User: The target is a HEAT repeat domain-containing protein from Euryarchaeota.

Target sequence: MLETENLDVEGIISQVEKDGMEDLINLGRDKDFRIRWNCARIISYILERDPEKIKELKNLLMEMLSDHHRLVRNWASISVLKVARKRPELLGEIAEPYLERFIGGDDYEKFDSLKLLEYIKRNNPKVFEKFKDRIVELSKDDNPVVRYQAKRVLEE

Starting binder: SKNIDEKEAKLKKKAEEIMEKVKEKVKEKTGGKSKEEKKTKEYKDLVVKIFFDVLEEADKEDKEDVLLFLIQMSRMNMPNIVKIVN

This is the structural model for those sequences.
Amino acid sequence: MLETENLDVEGIISQVEKDGMEDLINLGRDKDFRIRWNCARIISYILERDPEKIKELKNLLMEMLSDHHRLVRNWASISVLKVARKRPELLGEIAEPYLERFIGGDDYEKFDSLKLLEYIKRNNPKVFEKFKDRIVELSKDDNPVVRYQAKRVLEE
Amino acid sequence: SKNIDEKEAKLKKKAEEIMEKVKEKVKEKTGGKSKEEKKTKEYKDLVVKIFFDVLEEADKEDKEDVLLFLIQMSRMNMPNIVKIVN
């Protein structure tokens, strides 16, 4: 049972390693947003330890990136960024839909898009160039963290 | 495993250290600006620049983890980075 206050993250990770991803994926589709966002948080820790697991979680992550609840989207986004940072080549087909969804979103989604672009620039310069004009627009964004990150991405 | 809890606690401690250093440098560079001055674009840009400068001085391995941790905490119920330093 996923409770917001006393989530047994280690127990759930142990269960996933023993029994596979099916139960976790089902929890990620629960009607209760609190269960879904805790699932996304657990996924972020799983992918931090083992980025290769993104292959099994790709469809769920894409669903969570479009979740109605902001915290679900944000933790799903962090999960993708953790993979992009360490193993950008594993993102494959995820990077463009991620950017198309988020680069025009709220301030946090804009920031996450800029971090993704920073992480994939060397590995996937074609995707980077596709979004470069959008990065220039974000260097003039109202949010000072977004402006700063956009300028940094353009200088590198 | 308890490794996750230890990592989050370590990140929280490191984030707190960085934010304290940011607060100190902001105070040093702004000389105690008024409430109205702290609403300007120029002030917010300065605070963000100071934050990233302090982060760049941090341990190379931890700086990205600390950044992502701070941004995620801001999403959950905390003010943005600018408000944290004020």
């Amino acid at each position: 049972m996923l409770e917001t206050e006393n989530l047994d993250v280690e127990g759930i990770i142990s269960q996933v390693e023993k029994d596979g991803m099916e139960d976790l994926i089902n929890l990620g589709r629960d009607k209760d947003f609190r269960i879904r966002w805790n699932c996304a948080r657990i996924i972020s820790y799983i992918l931090e330890r083992d980025p290769e697991k993104i292959k099994e979680l790709k469809n769920l992550l894409m669903e969570m990136l479009s979740d109605h609840h902001r915290l679900v989207r944000n933790w799903a986004s962090i999960s993708v960024l953790k993979v992009a940072r360490k193993r950008p080549e594993l993102l494959g087909e995820i990077a463009e839909p991620y950017l198309e969804r988020f680069i025009g979103g709220d301030d946090y989604e804009k920031f996450d898009s800029l971090k993704l672009l920073e992480y994939i620039k060397r590995n996937n310069p074609k995707v980077f160039e596709k979004f470069k004009d959008r990065i220039v627009e974000l260097s003039k964004d109202d949010n000072p963290v977004v402006r700063y990150q956009a300028k940094r991405v353009l200088e590198e | 495993s308890k490794n996750i809890d230890e990592k989050e606690a370590k990140l929280k401690k490191k984030a707190e250290e960085i934010m304290e250093k940011v607060k100190e440098k902001v105070k040093e560079k702004t000389g105690g600006k008024s409430k109205e001055e702290k609403k300007t674009k120029e002030y917010k840009d300065l605070v963000v620049k100071i934050f990233f400068d302090v982060l760049e001085e941090a341990d190379k391995e931890d700086k990205e983890d600390v950044l992502l941790f701070l941004i995620q905490m801001s999403r959950m119920n905390m003010p943005n980075i600018v408000k944290i330093v004020n």

Model: Every structure and change in binding described here is predicted, not measured.

User: What is your verdict on Leu67→Val in the binder: a help, a hindrance, or neither?

Model: A predicted hindrance, so the starting design remains the reference. In helix 4, Leu67 rests against target Phe111 and Lys115, while the shorter valine reaches only Lys115. Binder Ile81 and Val82 pick up contact with Phe111, apparently without compensating.

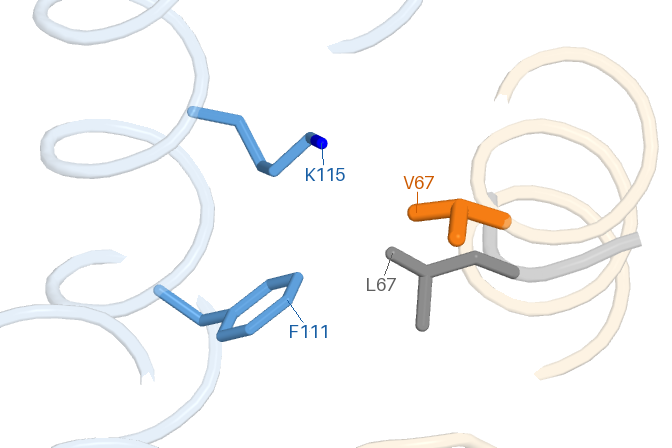
Leu67→Val beside target Phe111 and Lys115, with the old side chain gray, the new one orange and target residues blue. Dashes in these pictures mark polar contacts in a single prediction; some don't hold up in repeat predictions, and the text doesn't count them.

User: Following Met76→Glu/Met78→Phe/Pro79→Phe, how does the binder compare with the reference?

Model: It is predicted to bind better and becomes the reference. These helix 5 positions previously had little contact with the target. Now Glu76 forms a backbone hydrogen bond with target Tyr108, both phenylalanines meet target Phe111 and Val145, and Phe79 also reaches Asp107 and Tyr108. Covering this largely nonpolar patch probably helps, though no edit is isolated.

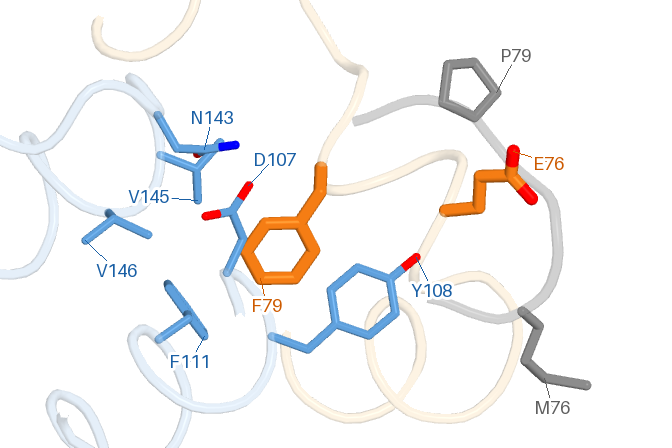
Pro79→Phe and Met76→Glu near target Tyr108, Phe111 and Val145, with the old binder laid onto the new pose.

User: Indicate whether Lys44→Phe/Lys49→Glu/Glu64→Asp raises, lowers, or preserves binding.

Model: Lowers it sharply in the prediction, so the reference stays. In helix 3, Lys44 and Lys49 lie against target Pro144 and Tyr148 respectively, while Glu64 in helix 4 bonds with target Lys115 and Tyr119. The mutant cannot be placed reliably on the target, so its contacts cannot explain the loss.

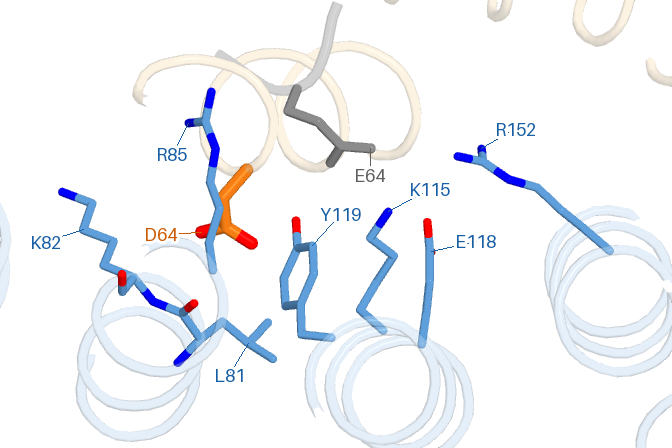
Glu64→Asp near target Arg85, Lys115 and Tyr119, with the mutant laid onto the earlier pose.

User: Does Lys7→Asn/Glu8→Tyr improve binding?

Model: No, it is predicted to be roughly neutral and is not kept. In helix 1, position 7 trades a salt bridge with target Glu48 for a hydrogen bond, and position 8 loses its hydrogen bond to target Tyr45. Binder Ile4 and Leu67 also lose contacts, perhaps offset by Leu68 settling against target Leu81 and Lys82.

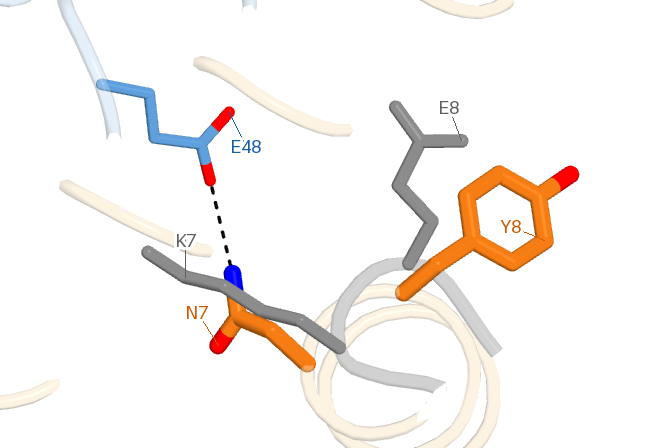
Lys7→Asn/Glu8→Tyr and target Glu48, with the old binder laid onto the new pose.

User: Is Lys7→Arg/Leu68→Val/Val82→Leu a help, a hindrance, or neither?

Model: A hindrance, as modelled, so the reference holds. Arg7 keeps the salt bridge to target Glu48 and adds contact with Tyr45, while binder positions 68 and 82 only graze the target before and after. Binder Glu64 loses its packing against target Tyr119, but the contacts offer no clear cause.

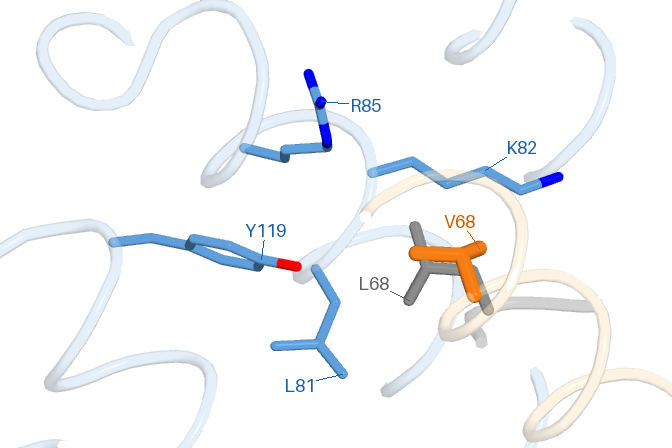
Leu68→Val near target Leu81, Lys82, Arg85 and Tyr119.

User: After Met73→Asn, how does the binder compare?

Model: It is expected to bind better and is the new reference. Met73 in helix 4 leans on target Trp75, whereas the smaller, polar asparagine has no lasting contact. Binder Glu8 gains packing against target Tyr45, and Leu68 against target Leu81, while Ile4 leaves target Val9. The benefit may therefore be indirect, through how the binder sits.

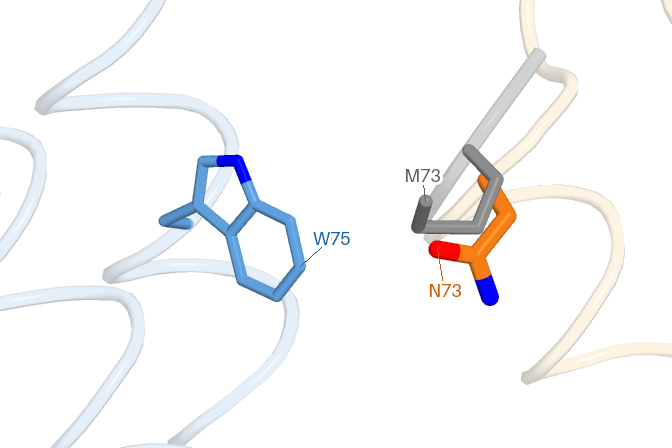
Met73→Asn beside target Trp75.

User: Does Leu68→Phe raise, lower, or preserve binding?

Model: Preserves it, by prediction, and leucine stays. Leu68 in helix 4 touches target Leu81, and the larger ring also reaches Lys82, Arg85 and Tyr119. Broader contact here brings no evident gain.

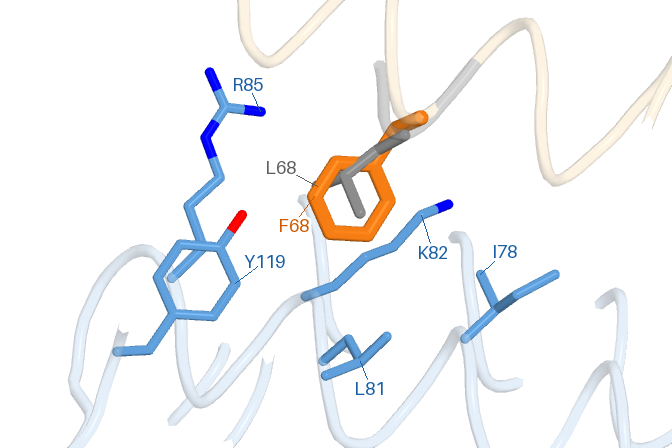
Leu68→Phe among target Leu81, Lys82, Arg85 and Tyr119.

User: Does Asp45→Asn/Glu64→Gln improve binding?

Model: No, predicted binding worsens, so both acids stay. Asp45 in helix 3 forms a salt bridge with target Arg147, as Glu64 does with target Lys115. The neutral amides reduce these to hydrogen bonds, suggesting that at least one of the charges matters.

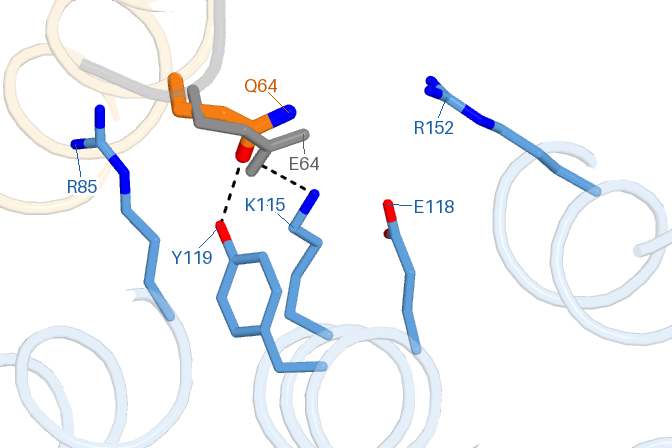
Glu64→Gln near target Arg85, Lys115 and Tyr119.

User: Your verdict on Phe52→Leu/Phe79→Tyr: help, hindrance, or neither?

Model: A large predicted hindrance, and the mutant is dropped. Position 52 in helix 3 still touches target Tyr148. Tyr79 retains target Asp107 and Tyr108 but loses Phe111 and Val145. Its hydroxyl may suit that nonpolar patch poorly, although losing the ring at binder position 52 could also contribute.

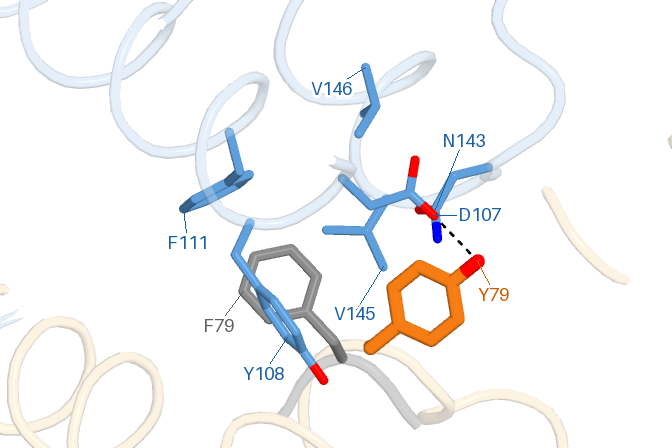
Phe79→Tyr near target Asp107, Tyr108, Phe111 and Val145.

User: Following Lys49→Ala/Phe52→Tyr, how does binding compare?

Model: It is computed to be comparable, leaving the reference unchanged. Both positions keep touching target Tyr148, and Tyr52 adds target Arg152, while binder Glu61, Leu67 and Leu68 lose contacts. The long lysine seems dispensable in this pairing.

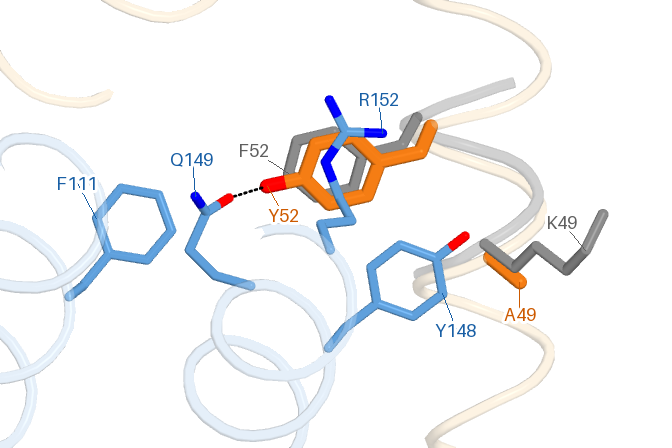
Phe52→Tyr and Lys49→Ala near target Tyr148 and Arg152.

User: Indicate whether Asp45→Ser/Glu64→Asp raises, lowers, or preserves binding.

Model: Preserves it in the prediction, and neither edit is kept. Ser45 replaces the salt bridge to target Arg147 with a hydrogen bond. Asp64 loses contact with target Arg85 but keeps the Lys115 bridge, and binder Lys63 gains one with target Glu118. Set beside the amide mutant, this suggests that charge matters more at binder position 64 than at 45.

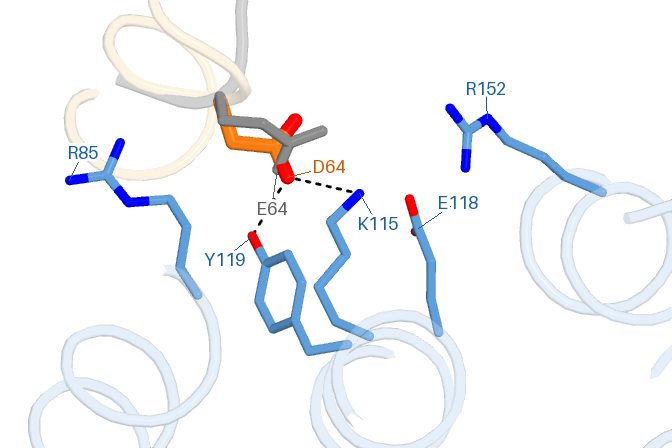
Glu64→Asp near target Lys115, Glu118 and Tyr119.

User: Does Lys41→Ser/Asp45→Trp/Val82→Tyr improve binding?

Model: No, modelled binding is far worse, so the reference stands. Ser41 removes a positive charge near target Arg147, along with that contact. Trp45 gives up the Arg147 salt bridge to lie across target Pro144, Arg147 and Tyr148, and Tyr82 in helix 6 finds no steady partner. Binder Lys44 and Gln72 also lose contacts, so the added bulk may disturb the fit.

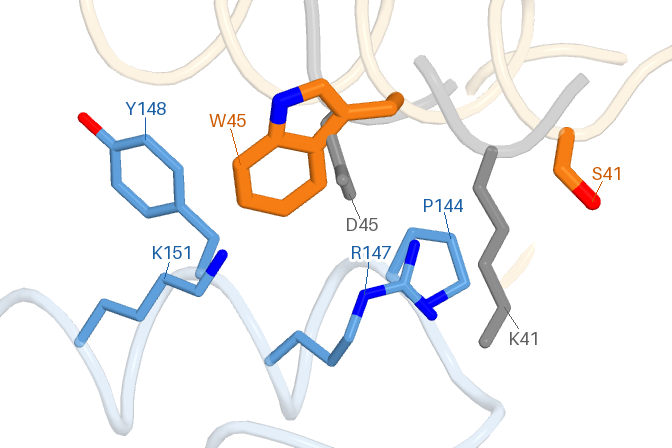
Asp45→Trp and Lys41→Ser near target Pro144, Arg147 and Tyr148.

User: Would you call Glu8→Ile/Arg75→Ile/Glu76→Asn a help, a hindrance, or neither?

Model: A hindrance, by prediction, and it is not carried forward. In helix 5, Ile75 loses arginine's salt bridge to target Asp112 and its contact with Tyr108, while Asn76 loses a faint touch on that tyrosine. Ile8 cannot keep the hydrogen bond to target Tyr45. Losing these polar pairings plausibly explains the decline, though their shares are unknown.

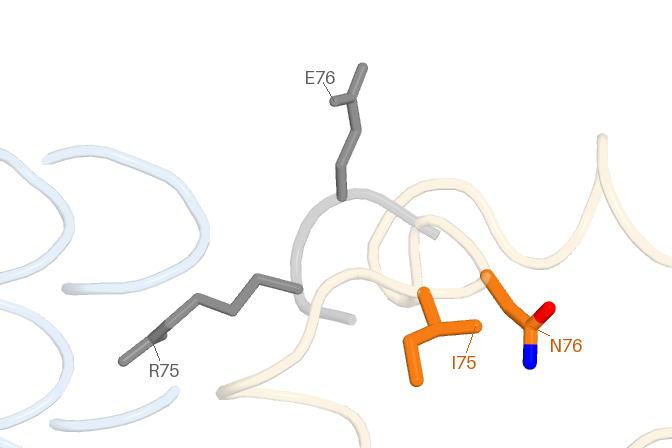
Arg75→Ile and Glu76→Asn, with the old binder laid onto the new pose and no target residue close enough to draw.

User: With Lys2→Ala/Phe79→Met, how does the binder compare?

Model: It is predicted to bind better and becomes the reference. Ala2, in the opening loop, loses only a glancing contact with target Glu10. Met79 keeps phenylalanine's partners and adds a backbone hydrogen bond with target Asn143. Binder Arg75 gains a hydrogen bond to the backbone of target Tyr108, although Leu67 leaves target Phe111. Flexible methionine may fit the patch more easily, but the edits are not separated.

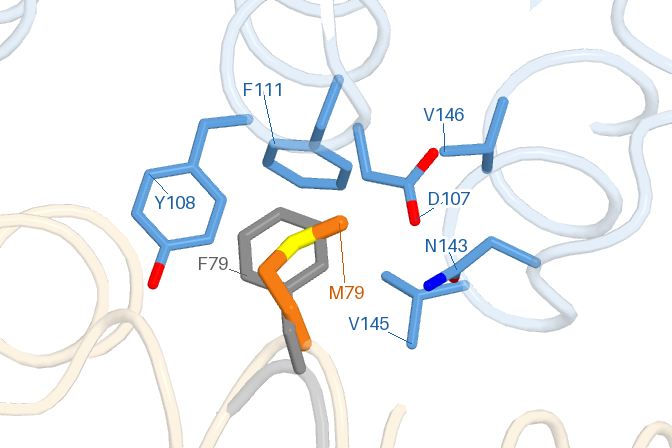
Phe79→Met among target Tyr108, Phe111, Asn143 and Val145.

User: Does Lys83→Glu raise, lower, or preserve binding?

Model: Preserves it, as modelled, and the reference keeps lysine. Neither side chain at this helix 6 position steadily touches the target, which probably explains why reversing the charge matters little.

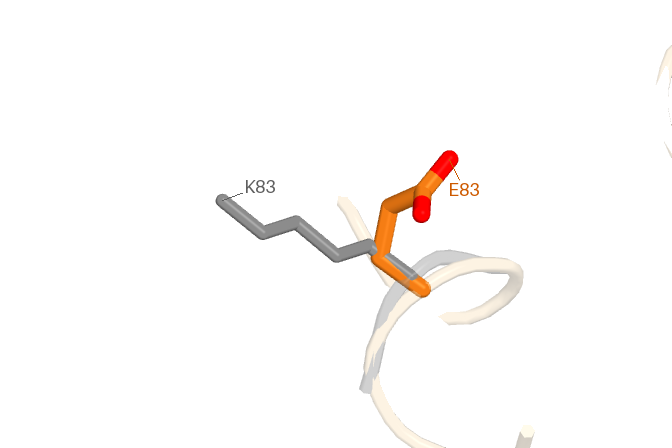
Lys83→Glu, with no target residue close enough to draw.

User: Does Gln72→Glu/Met79→Phe improve binding?

Model: No, it makes predicted binding worse and is set aside. In helix 4, Glu72 still touches target Trp75 and Ile78, but exchanges hydrogen bonds to Tyr45 and Lys82 for a Lys82 salt bridge. Phe79 loses the backbone bond with target Asn143, and binder Arg75 loses its bond to target Tyr108. This fits a preference for methionine, though Glu72 may share the cost.

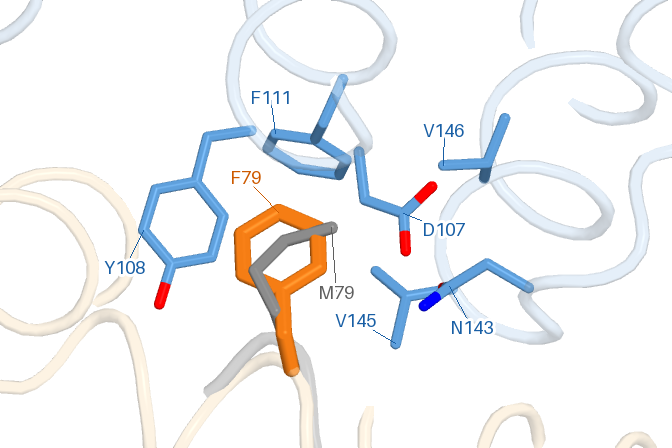
Met79→Phe near target Tyr108, Phe111, Asn143 and Val145.

User: What is your verdict on Phe52→Asp: a help, a hindrance, or neither?

Model: A predicted hindrance, so phenylalanine stays. Asp52 still touches target Tyr148, even adding a hydrogen bond to it and a salt bridge to Arg152. However, binder Lys63 now sits near that like-charged arginine, and Met79 loses its bond with target Asn143. An aromatic ring probably suits Tyr148 better than a small acid that must shed water to bind.

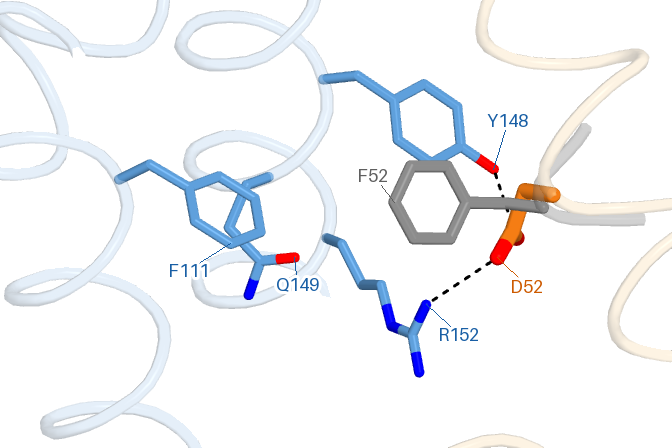
Phe52→Asp near target Tyr148 and Arg152.

User: Which design is best overall, and what does this target want from a binder?

Model: The best carries Lys2→Ala/Met73→Asn/Met76→Glu/Met78→Phe/Pro79→Met. It is predicted to bind far better than the start, with a confidently modelled interface.

Final binder: SANIDEKEAKLKKKAEEIMEKVKEKVKEKTGGKSKEEKKTKEYKDLVVKIFFDVLEEADKEDKEDVLLFLIQNSRENFMNIVKIVN

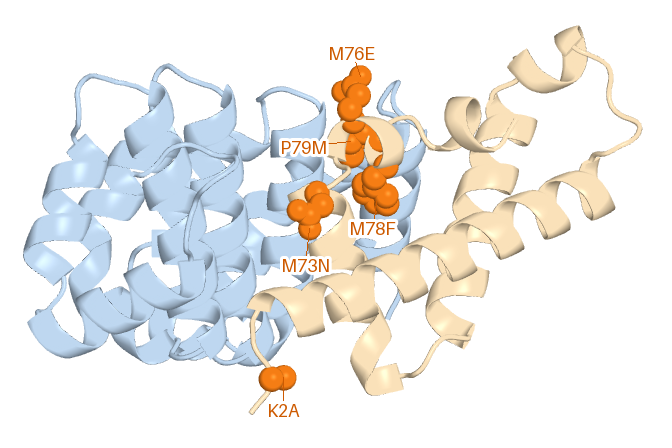
The final complex, with the target pale blue, the binder pale orange and side chains that differ from the start as orange spheres.

The predictions favor covering the target's Tyr108, Phe111 and Val145 patch with hydrophobic side chains, best seen with binder Phe78 and Met79. They also favor an aromatic ring at binder position 52 against target Tyr148, leucine over valine at 67, and asparagine over methionine at 73.

Around that core, the favored designs pair a binder acid at 64 with target Lys115, Arg75 with target Asp112, Glu76 with target Tyr108, and Gln72 with target Tyr45 and Lys82. These preferences, like those at 78 and 79, rest on combined edits.

The predictions argue against aspartate at binder position 52 and, less certainly, against tyrosine at 79, tryptophan at 45, or removing the charges at 64 and 75. Extra bulk at 68 and a charge reversal at 83 bring no predicted gain.